The target was a HotDog ACOT-type domain-containing protein.

Target sequence: MKECRDPALRVTLLPRDTNKYGTIFGGVILTHIDLAGAVQARQTCGPYNFVTVAMDKVVFHKPVFVGDVVSFYTETVRIGRTSITIKIEVEATRADTQETVRVTEAEVVFVAVDKDWKPTPIKP

Starting minibinder: GELRLTVRFARELGNGEATARRLLDDLYQFAAALERRMNVRITRIEHEIESPITVRMTIFWEPN

Here is the predicted structure of the unmutated complex.
């Protein structure tokens, strides 16, 4: 069954991204979470320069393995005066079983900044 | 500027190798990638190990 939503990012990660146990480094997952969130922020609010100010509630539930198809789903939770909060859910589809499991979740806060790196209002 | 992170492993997964050191290494790898995406220079990193499965980190940065 295909999910009812399109991911912001879908990748297959390389063996170089794995630790000595054969699982993908958590830092690689976090990097993709940040990138996926920034893409969602720009698509939602326009081409502001978004800096990440908080990455809260990050939970690694299950490992990611080489061969998994990893999908990063994003949802805008809140837009403040200068900020946007994005929820990211990360799923892995196992190569051998074709089972899709939730591996990571996070909530990321971005702030739009101007050319002087000062927070700037997000225009509707 | 600064970025605050709180990251943990789900305890019910039996993360026998999930130590604070592994989380910290992962967070430092992420911090390096962040410099590239935001075009900033990290000036300082502070961390706190709350438990064997939870790390807090604050990343301090300034524009390039």
């Amino acid at each position: 069954m295909k999910e009812c939503r399109d991911p912001a990012l879908r990748v297959t990660l390389l063996p170089r991204d794995t630790n000595k146990y054969g699982t993908i480094f958590g830092g690689v997952i976090l990097t993709h979470i940040d990138l996926a969130g920034a893409v969602q922020a720009r698509q939602t609010c326009g081409p502001y320069n978004f800096v990440t100010v908080a990455m809260d509630k990050v939970v690694f539930h299950k490992p990611v393995f080489v061969g998994d198809v990893v999908s990063f789903y994003t949802e805008t939770v809140r837009i403040g005066r200068t900020s946007i909060t994005i929820k990211i859910e990360v799923e892995a589809t196992r190569a051998d079983t074709q089972e899709t499991v939730r591996v990571t979740e996070a909530e990321v806060v971005f702030v739009a900044v101007d050319k002087d790196w000062k927070p700037t209002p997000i225009k509707p | 500027g600064e970025l605050r992170l709180t990251v943990r492993f789900a305890r019910e997964l039996g993360n026998g190798e999930a130590t604070a050191r592994r989380l910290l290494d992962d967070l430092y790898q992420f911090a390096a990638a962040l410099e590239r995406r935001m075009n900033v220079r990290i000036t300082r990193i502070e961390h706190e190990i709350e438990s064997p499965i939870t790390v807090r980190m604050t990343i301090f940065w300034e524009p390039n």

All structures and effects described here were predicted by computer, and none was measured in the lab.

The first mutant carried E50L, at a site on the binder's second strand with no stable target contact. It was predicted to bind more avidly than the starting design and became the current lead. The leucine did not engage the target either, so the contacts did not explain the gain.

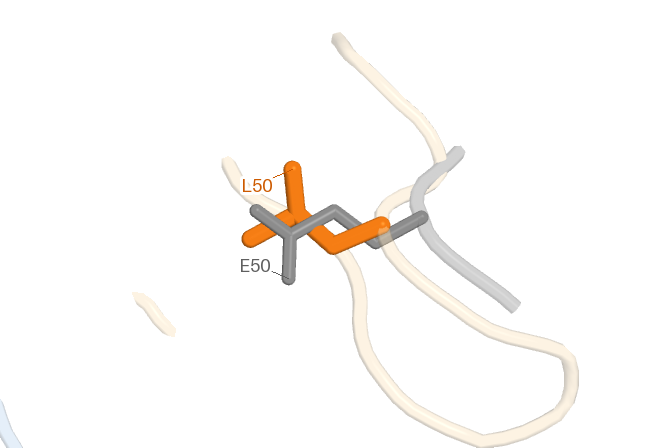
E50L, with the old side chain gray and the new one orange; target residues, blue in other close-ups, were too distant to draw. Each close-up shows one of several predicted models, with close polar atoms joined by dashes; only those that persist from model to model count as bonds in the text.

R8A, Q29R and A33Y were combined. Binder R8, on the first strand, made backbone hydrogen bonds to target V58 and F60 and lay against V59. On the helix, Q29 touched target F25 and G27, and A33 touched target T31. The variant showed a predicted affinity loss. A8 kept the backbone bonds but left target V59, R29 left target G27, and Y33 added target D34 and L35. Lost packing or crowding by the tyrosine may have been responsible.

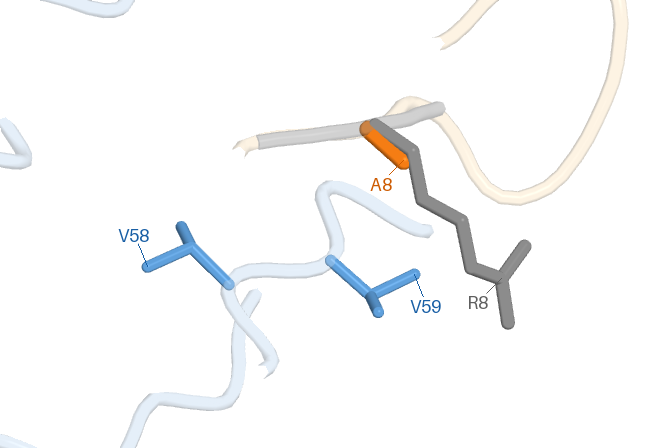
R8A beside target V58 and V59.

E2S changed a first-strand residue that only grazed target T52 and V53. Under this substitution, predicted affinity did not move. The serine was equally peripheral, suggesting that the charge mattered little.

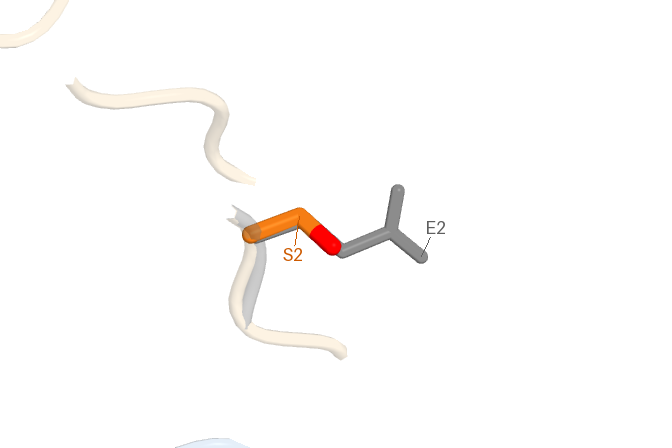
E2S, with no target residue near enough to show.

L3Y and L5N replaced first-strand leucines, L3 lying against target T52, V53 and A54, and L5 against target M55. The mutant was expected to bind much as the current lead did. Both new residues kept those contacts and Y3 also reached target M55, although binder T6 lost its backbone bond to target V58.

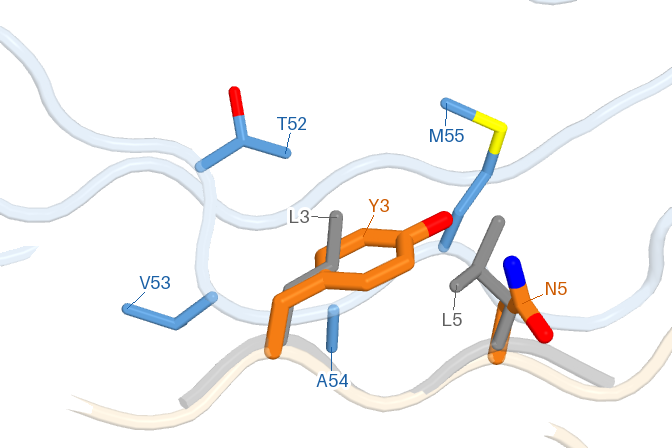
L3Y and L5N with target T52, V53, A54 and M55.

E2S, L3I and T6V altered the same strand, where E2 brushed target T52 and V53, L3 touched both plus A54, and T6 paired with the backbone of target M55 and V58. The result was predicted parity. I3 left target A54 and binder W61 left target V51, while V6 kept the pairing and added target D56. Valine suits a strand, which probably helped preserve the backbone bonds.

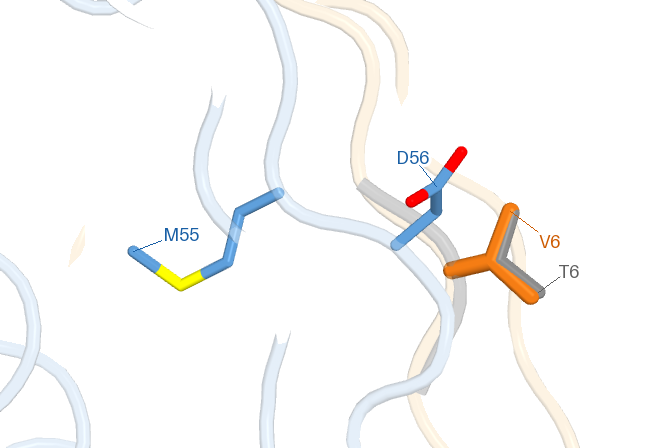
T6V beside target M55 and D56.

R37P removed a helix arginine that formed a salt bridge with target D34, touched L35 and hydrogen-bonded to T52. Computed affinity stayed about level. The proline made no lasting target contact, and binder Q29 and M38 lost target G27 and V51, respectively. The arginine's interactions were apparently dispensable, however convincing they looked.

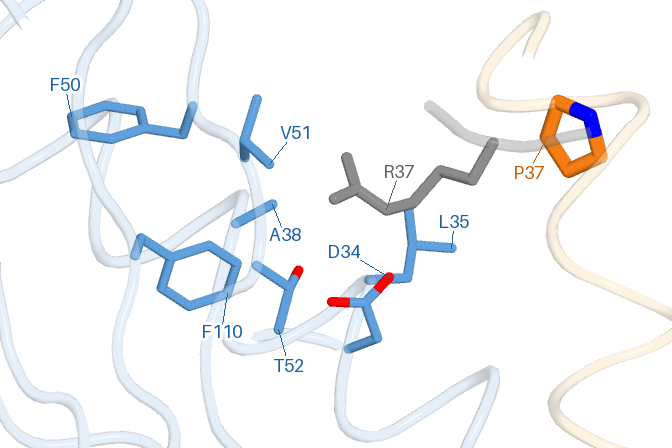
R37P with target D34, L35, A38, F50, V51, T52 and F110.

R4V, A10V and P63W came together. Binder R4 paired with the backbone of target V53 and M55, loop residue A10 bonded to target F60 and touched H61, and third-strand P63 rested on target W117. The mutant was predicted to bind far less avidly than the current lead. V4 and V10 preserved their contacts, while W63 touched target V51 and W117, and binder V40 and W61 both lost W117. The bulky tryptophan may have displaced its neighbours, though its effect was not isolated.

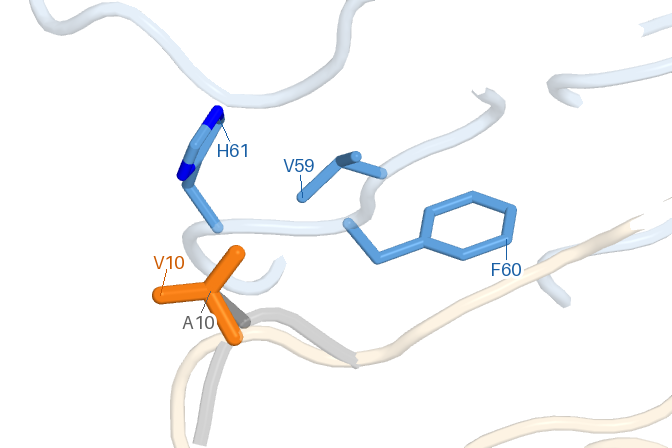
A10V with target V59, F60 and H61.

In the G16A, L34W and P52D mutant, helix residue L34 had only skimmed target D34, while helix G16 and loop P52 had no persistent contacts. The variant gave a predicted affinity gain and became the current lead, retaining E50L. W34 settled against target V51, while A16 and D52 stayed off the interface. Binder V7 lost target F60, and R37 lost its bond to target T52. Added hydrophobic packing or a helix steadied by alanine could have helped, but the substitutions were not tested separately.

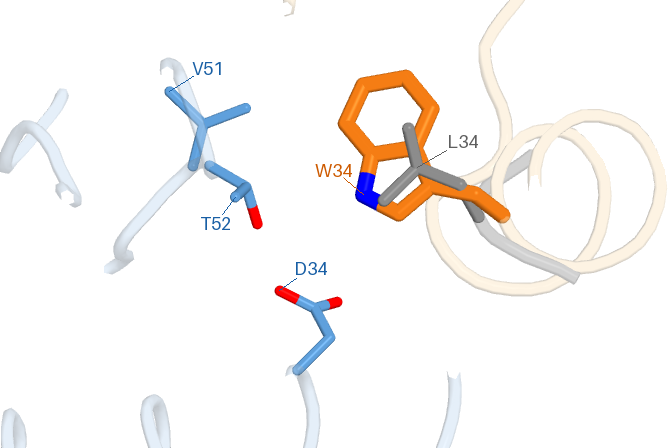
L34W with target D34, V51 and T52.

W61L shrank a third-strand residue that spanned target V51 and W117. Modelled affinity moved sharply downward. L61 reached only W117, and binder Q29 lost a hydrogen bond to the backbone of target G27. The V51 contact had lapsed before without penalty, so the likelier cause was that leucine covered this patch less fully than the broad indole ring.

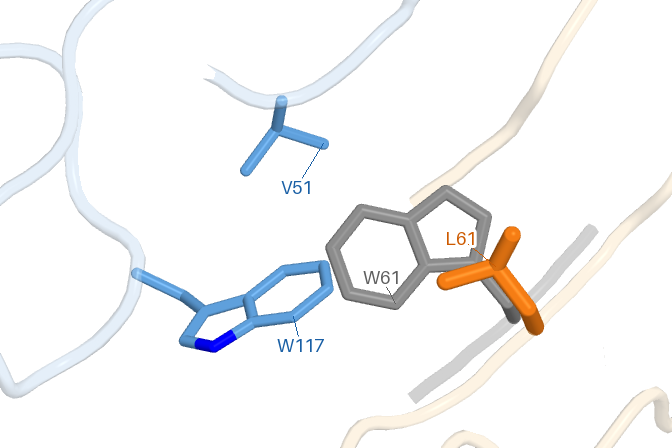
W61L beside target V51 and W117.

R8S, E17K and D26I followed. Binder R8 lay along target V58 to F60, helix residue E17 had no regular partner, and D26, further along the helix, touched target G26 and bonded to its backbone. The mutant was expected to match the current lead. S8 kept its backbone bonds but lost target V59, K17 stayed clear, and I26 met target G26, L30 and F60. Nonpolar packing may have compensated for the missing hydrogen bond.

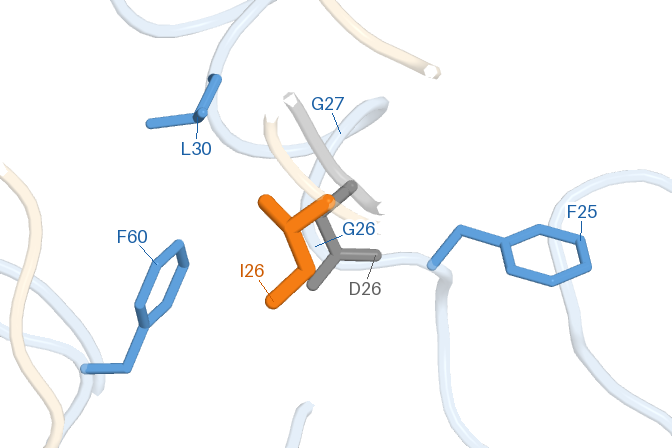
D26I among target F25, G26, G27, L30 and F60.

R8F and Q29Y introduced aromatic rings where R8 touched target V59, and where Q29 touched target F25 and G27 and bonded to the G27 backbone. A loss of affinity was predicted. F8 retained the arginine's contacts, whereas Y29 lay against target G27 and V28, giving up F25 and the hydrogen bond. Either ring could have fitted poorly.

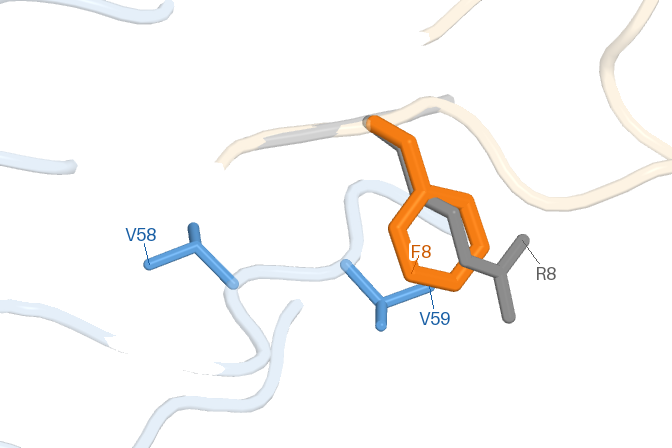
R8F beside target V58 and V59.

D26Y, Q29R and F30M reshaped the helix face, where D26 met target G26, Q29 met target F25 and G27, and F30 met target L30, T31 and M55. Predicted affinity hardly shifted. Y26 touched target F25, G26 and F60, R29 kept only F25, and M30 kept target L30 and M55. The hydrogen bonds to the target glycines disappeared, perhaps offset by the tyrosine's packing and a new bond from binder W34 to target T52.

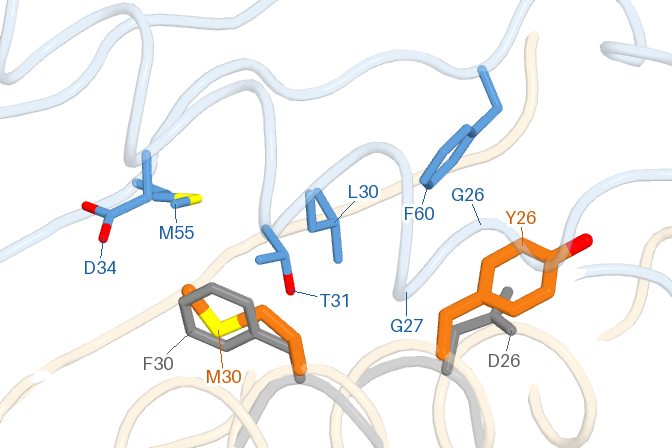
F30M and D26Y with target G26, G27, L30, T31, D34, M55 and F60.

E2R and L3Y changed the residue skirting target T52 and V53 and its neighbour lying on target T52 to A54. The mutant was predicted to bind about as avidly as the current lead. R2 remained marginal, while Y3 added target M55 and a hydrogen bond to target D34. Binder F30 lost M55 and W34 lost target V51, so gains and losses may have cancelled.

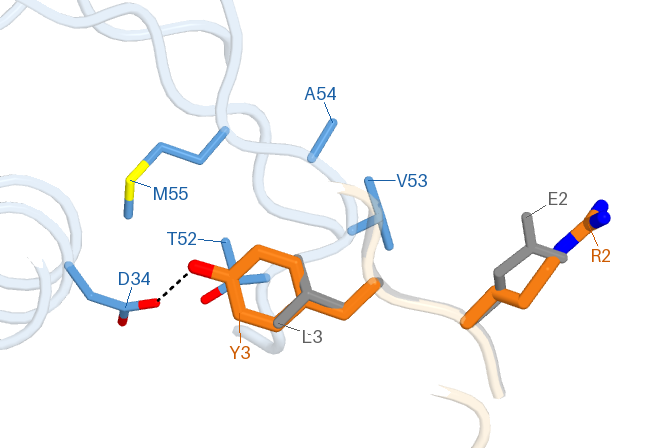
L3Y and E2R with target D34, T52, V53, A54 and M55.

E2T and F9A replaced the peripheral glutamate and a first-strand ring that leaned on target F60. The variant showed computed parity. T2 stayed at the margin, A9 scarcely reached F60, and binder Q29 lost its bond to target G27. Neither the ring nor that bond seemed essential.

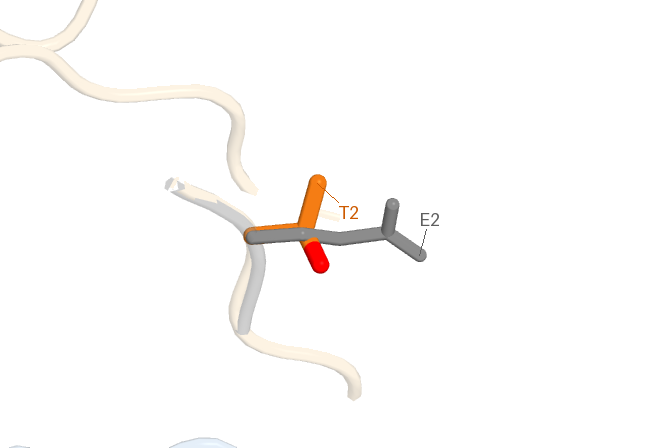
E2T, with no target residue within drawing range.

L13Y, W34I and W61Y were made together. Loop residue L13 touched target H61 and K62, W34 touched target V51, and W61 touched target V51 and W117. Predicted affinity moved downward. Y13 extended to target F60 and P63, but I34 shifted to target D34 and Y61 kept only W117. Removing both tryptophans from around target V51 plausibly outweighed the loop's new contacts, in keeping with W61L.

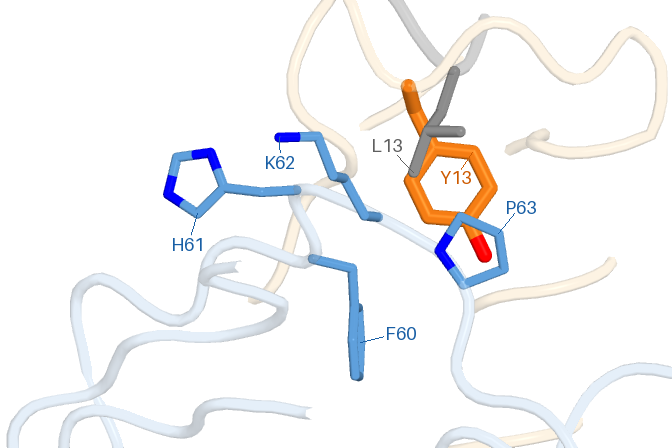
L13Y with target F60, H61, K62 and P63.

R4K, L27V and F30E involved strand and helix. Binder R4 paired with target V53 and M55, L27 lightly brushed target L30, and F30 sat against target L30, T31 and M55. The mutant was expected to bind much less avidly than the current lead. K4 kept the pairing, V27 lost contact, and E30 touched target V28 and bonded to T31, while binder D26 and Q29 lost some of their contacts. A carboxylate is costly to bury, so placing one at this largely nonpolar site was the likeliest cause, though it was not tested alone.

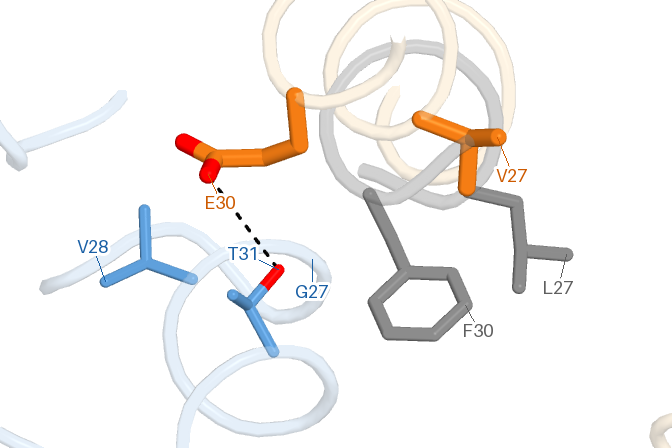
F30E and L27V near target G27, V28 and T31, with the old binder superimposed on the new pose.

D26V replaced the aspartate that touched and hydrogen-bonded to target G26. The prediction was parity in affinity. V26 lay against target G26, L30 and F60, apparently trading a polar bond for comparable packing, as isoleucine had.

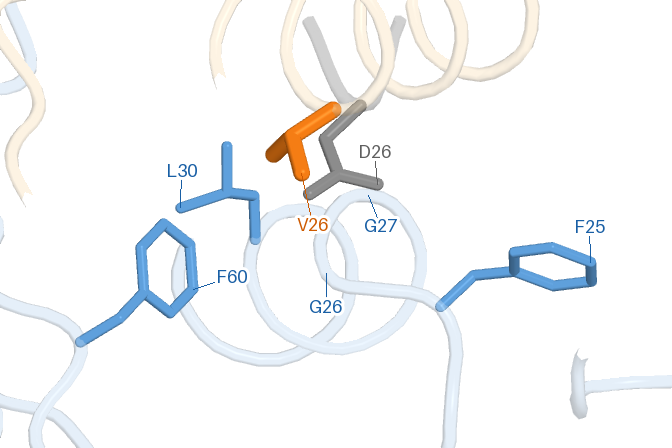
D26V among target F25, G26, G27, L30 and F60.

R8I and P63M changed binder residues resting on target V59 and W117, respectively. Computed affinity fell steeply. Both replacements kept the old contacts, while binder W34 lost target V51 and V7 regained target F60. The contacts did not account for so large a drop, although proline's rigidity may have helped position the third strand.

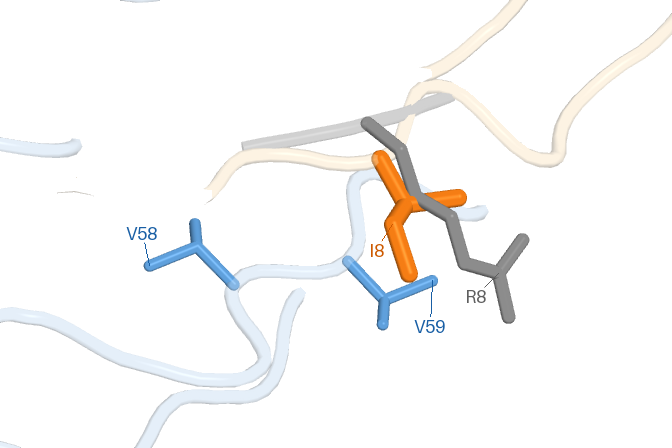
R8I beside target V58 and V59.

A10E and E12L lay in the loop after the first strand. Binder A10 bonded to the backbone of target F60 and touched H61, which binder E12 only grazed. The mutant was predicted to bind more avidly than the current lead and replaced it. E10 kept the alanine's contacts and added a hydrogen bond to target H61, L12 made no stable contact, and binder W34 gained target T52. The glutamate–histidine bond was a plausible contributor, but neither substitution was isolated.

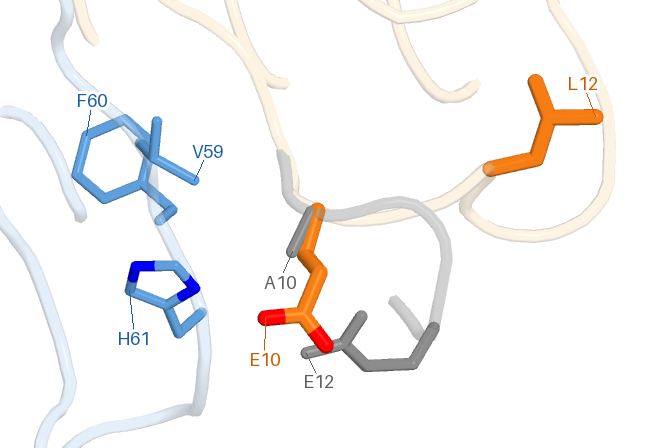
A10E and E12L with target V59, F60 and H61.

That mutant was the best of the series. It carried A10E, E12L, G16A, L34W, E50L and P52D, had a confidently modelled interface and was predicted to bind far better than the start.

Final sequence: GELRLTVRFERLLGNAEATARRLLDDLYQFAAAWERRMNVRITRIEHEILSDITVRMTIFWEPN

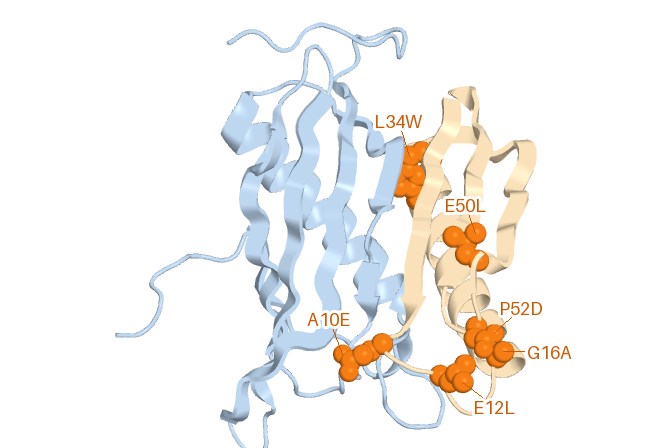
The final complex, with the target pale blue, the binder pale orange and side chains differing from the start as orange spheres.

Overall, the predictions favored a binder that paired its first strand with target V53 to F60 through the backbone of positions 4, 6, 8 and 10. Side chains at 2, 3, 5, 6 and 9 tolerated the substitutions tried. The best design added a glutamate at 10 to hydrogen-bond with target H61, and a tryptophan at 34 over target V51 and T52, each introduced alongside other substitutions. Position 26 accepted aspartate or hydrophobic residues, and the salt bridge from 37 appeared optional.

The clearest predicted requirement was tryptophan at binder position 61, covering target V51 and W117. Combined mutants also supported keeping proline at 63 and a sizeable nonpolar residue, phenylalanine or methionine, at 30 against target L30 and M55. The predictions argued against shrinking 61 and, less certainly, against putting a bulky residue at 63 or a negative charge at 30.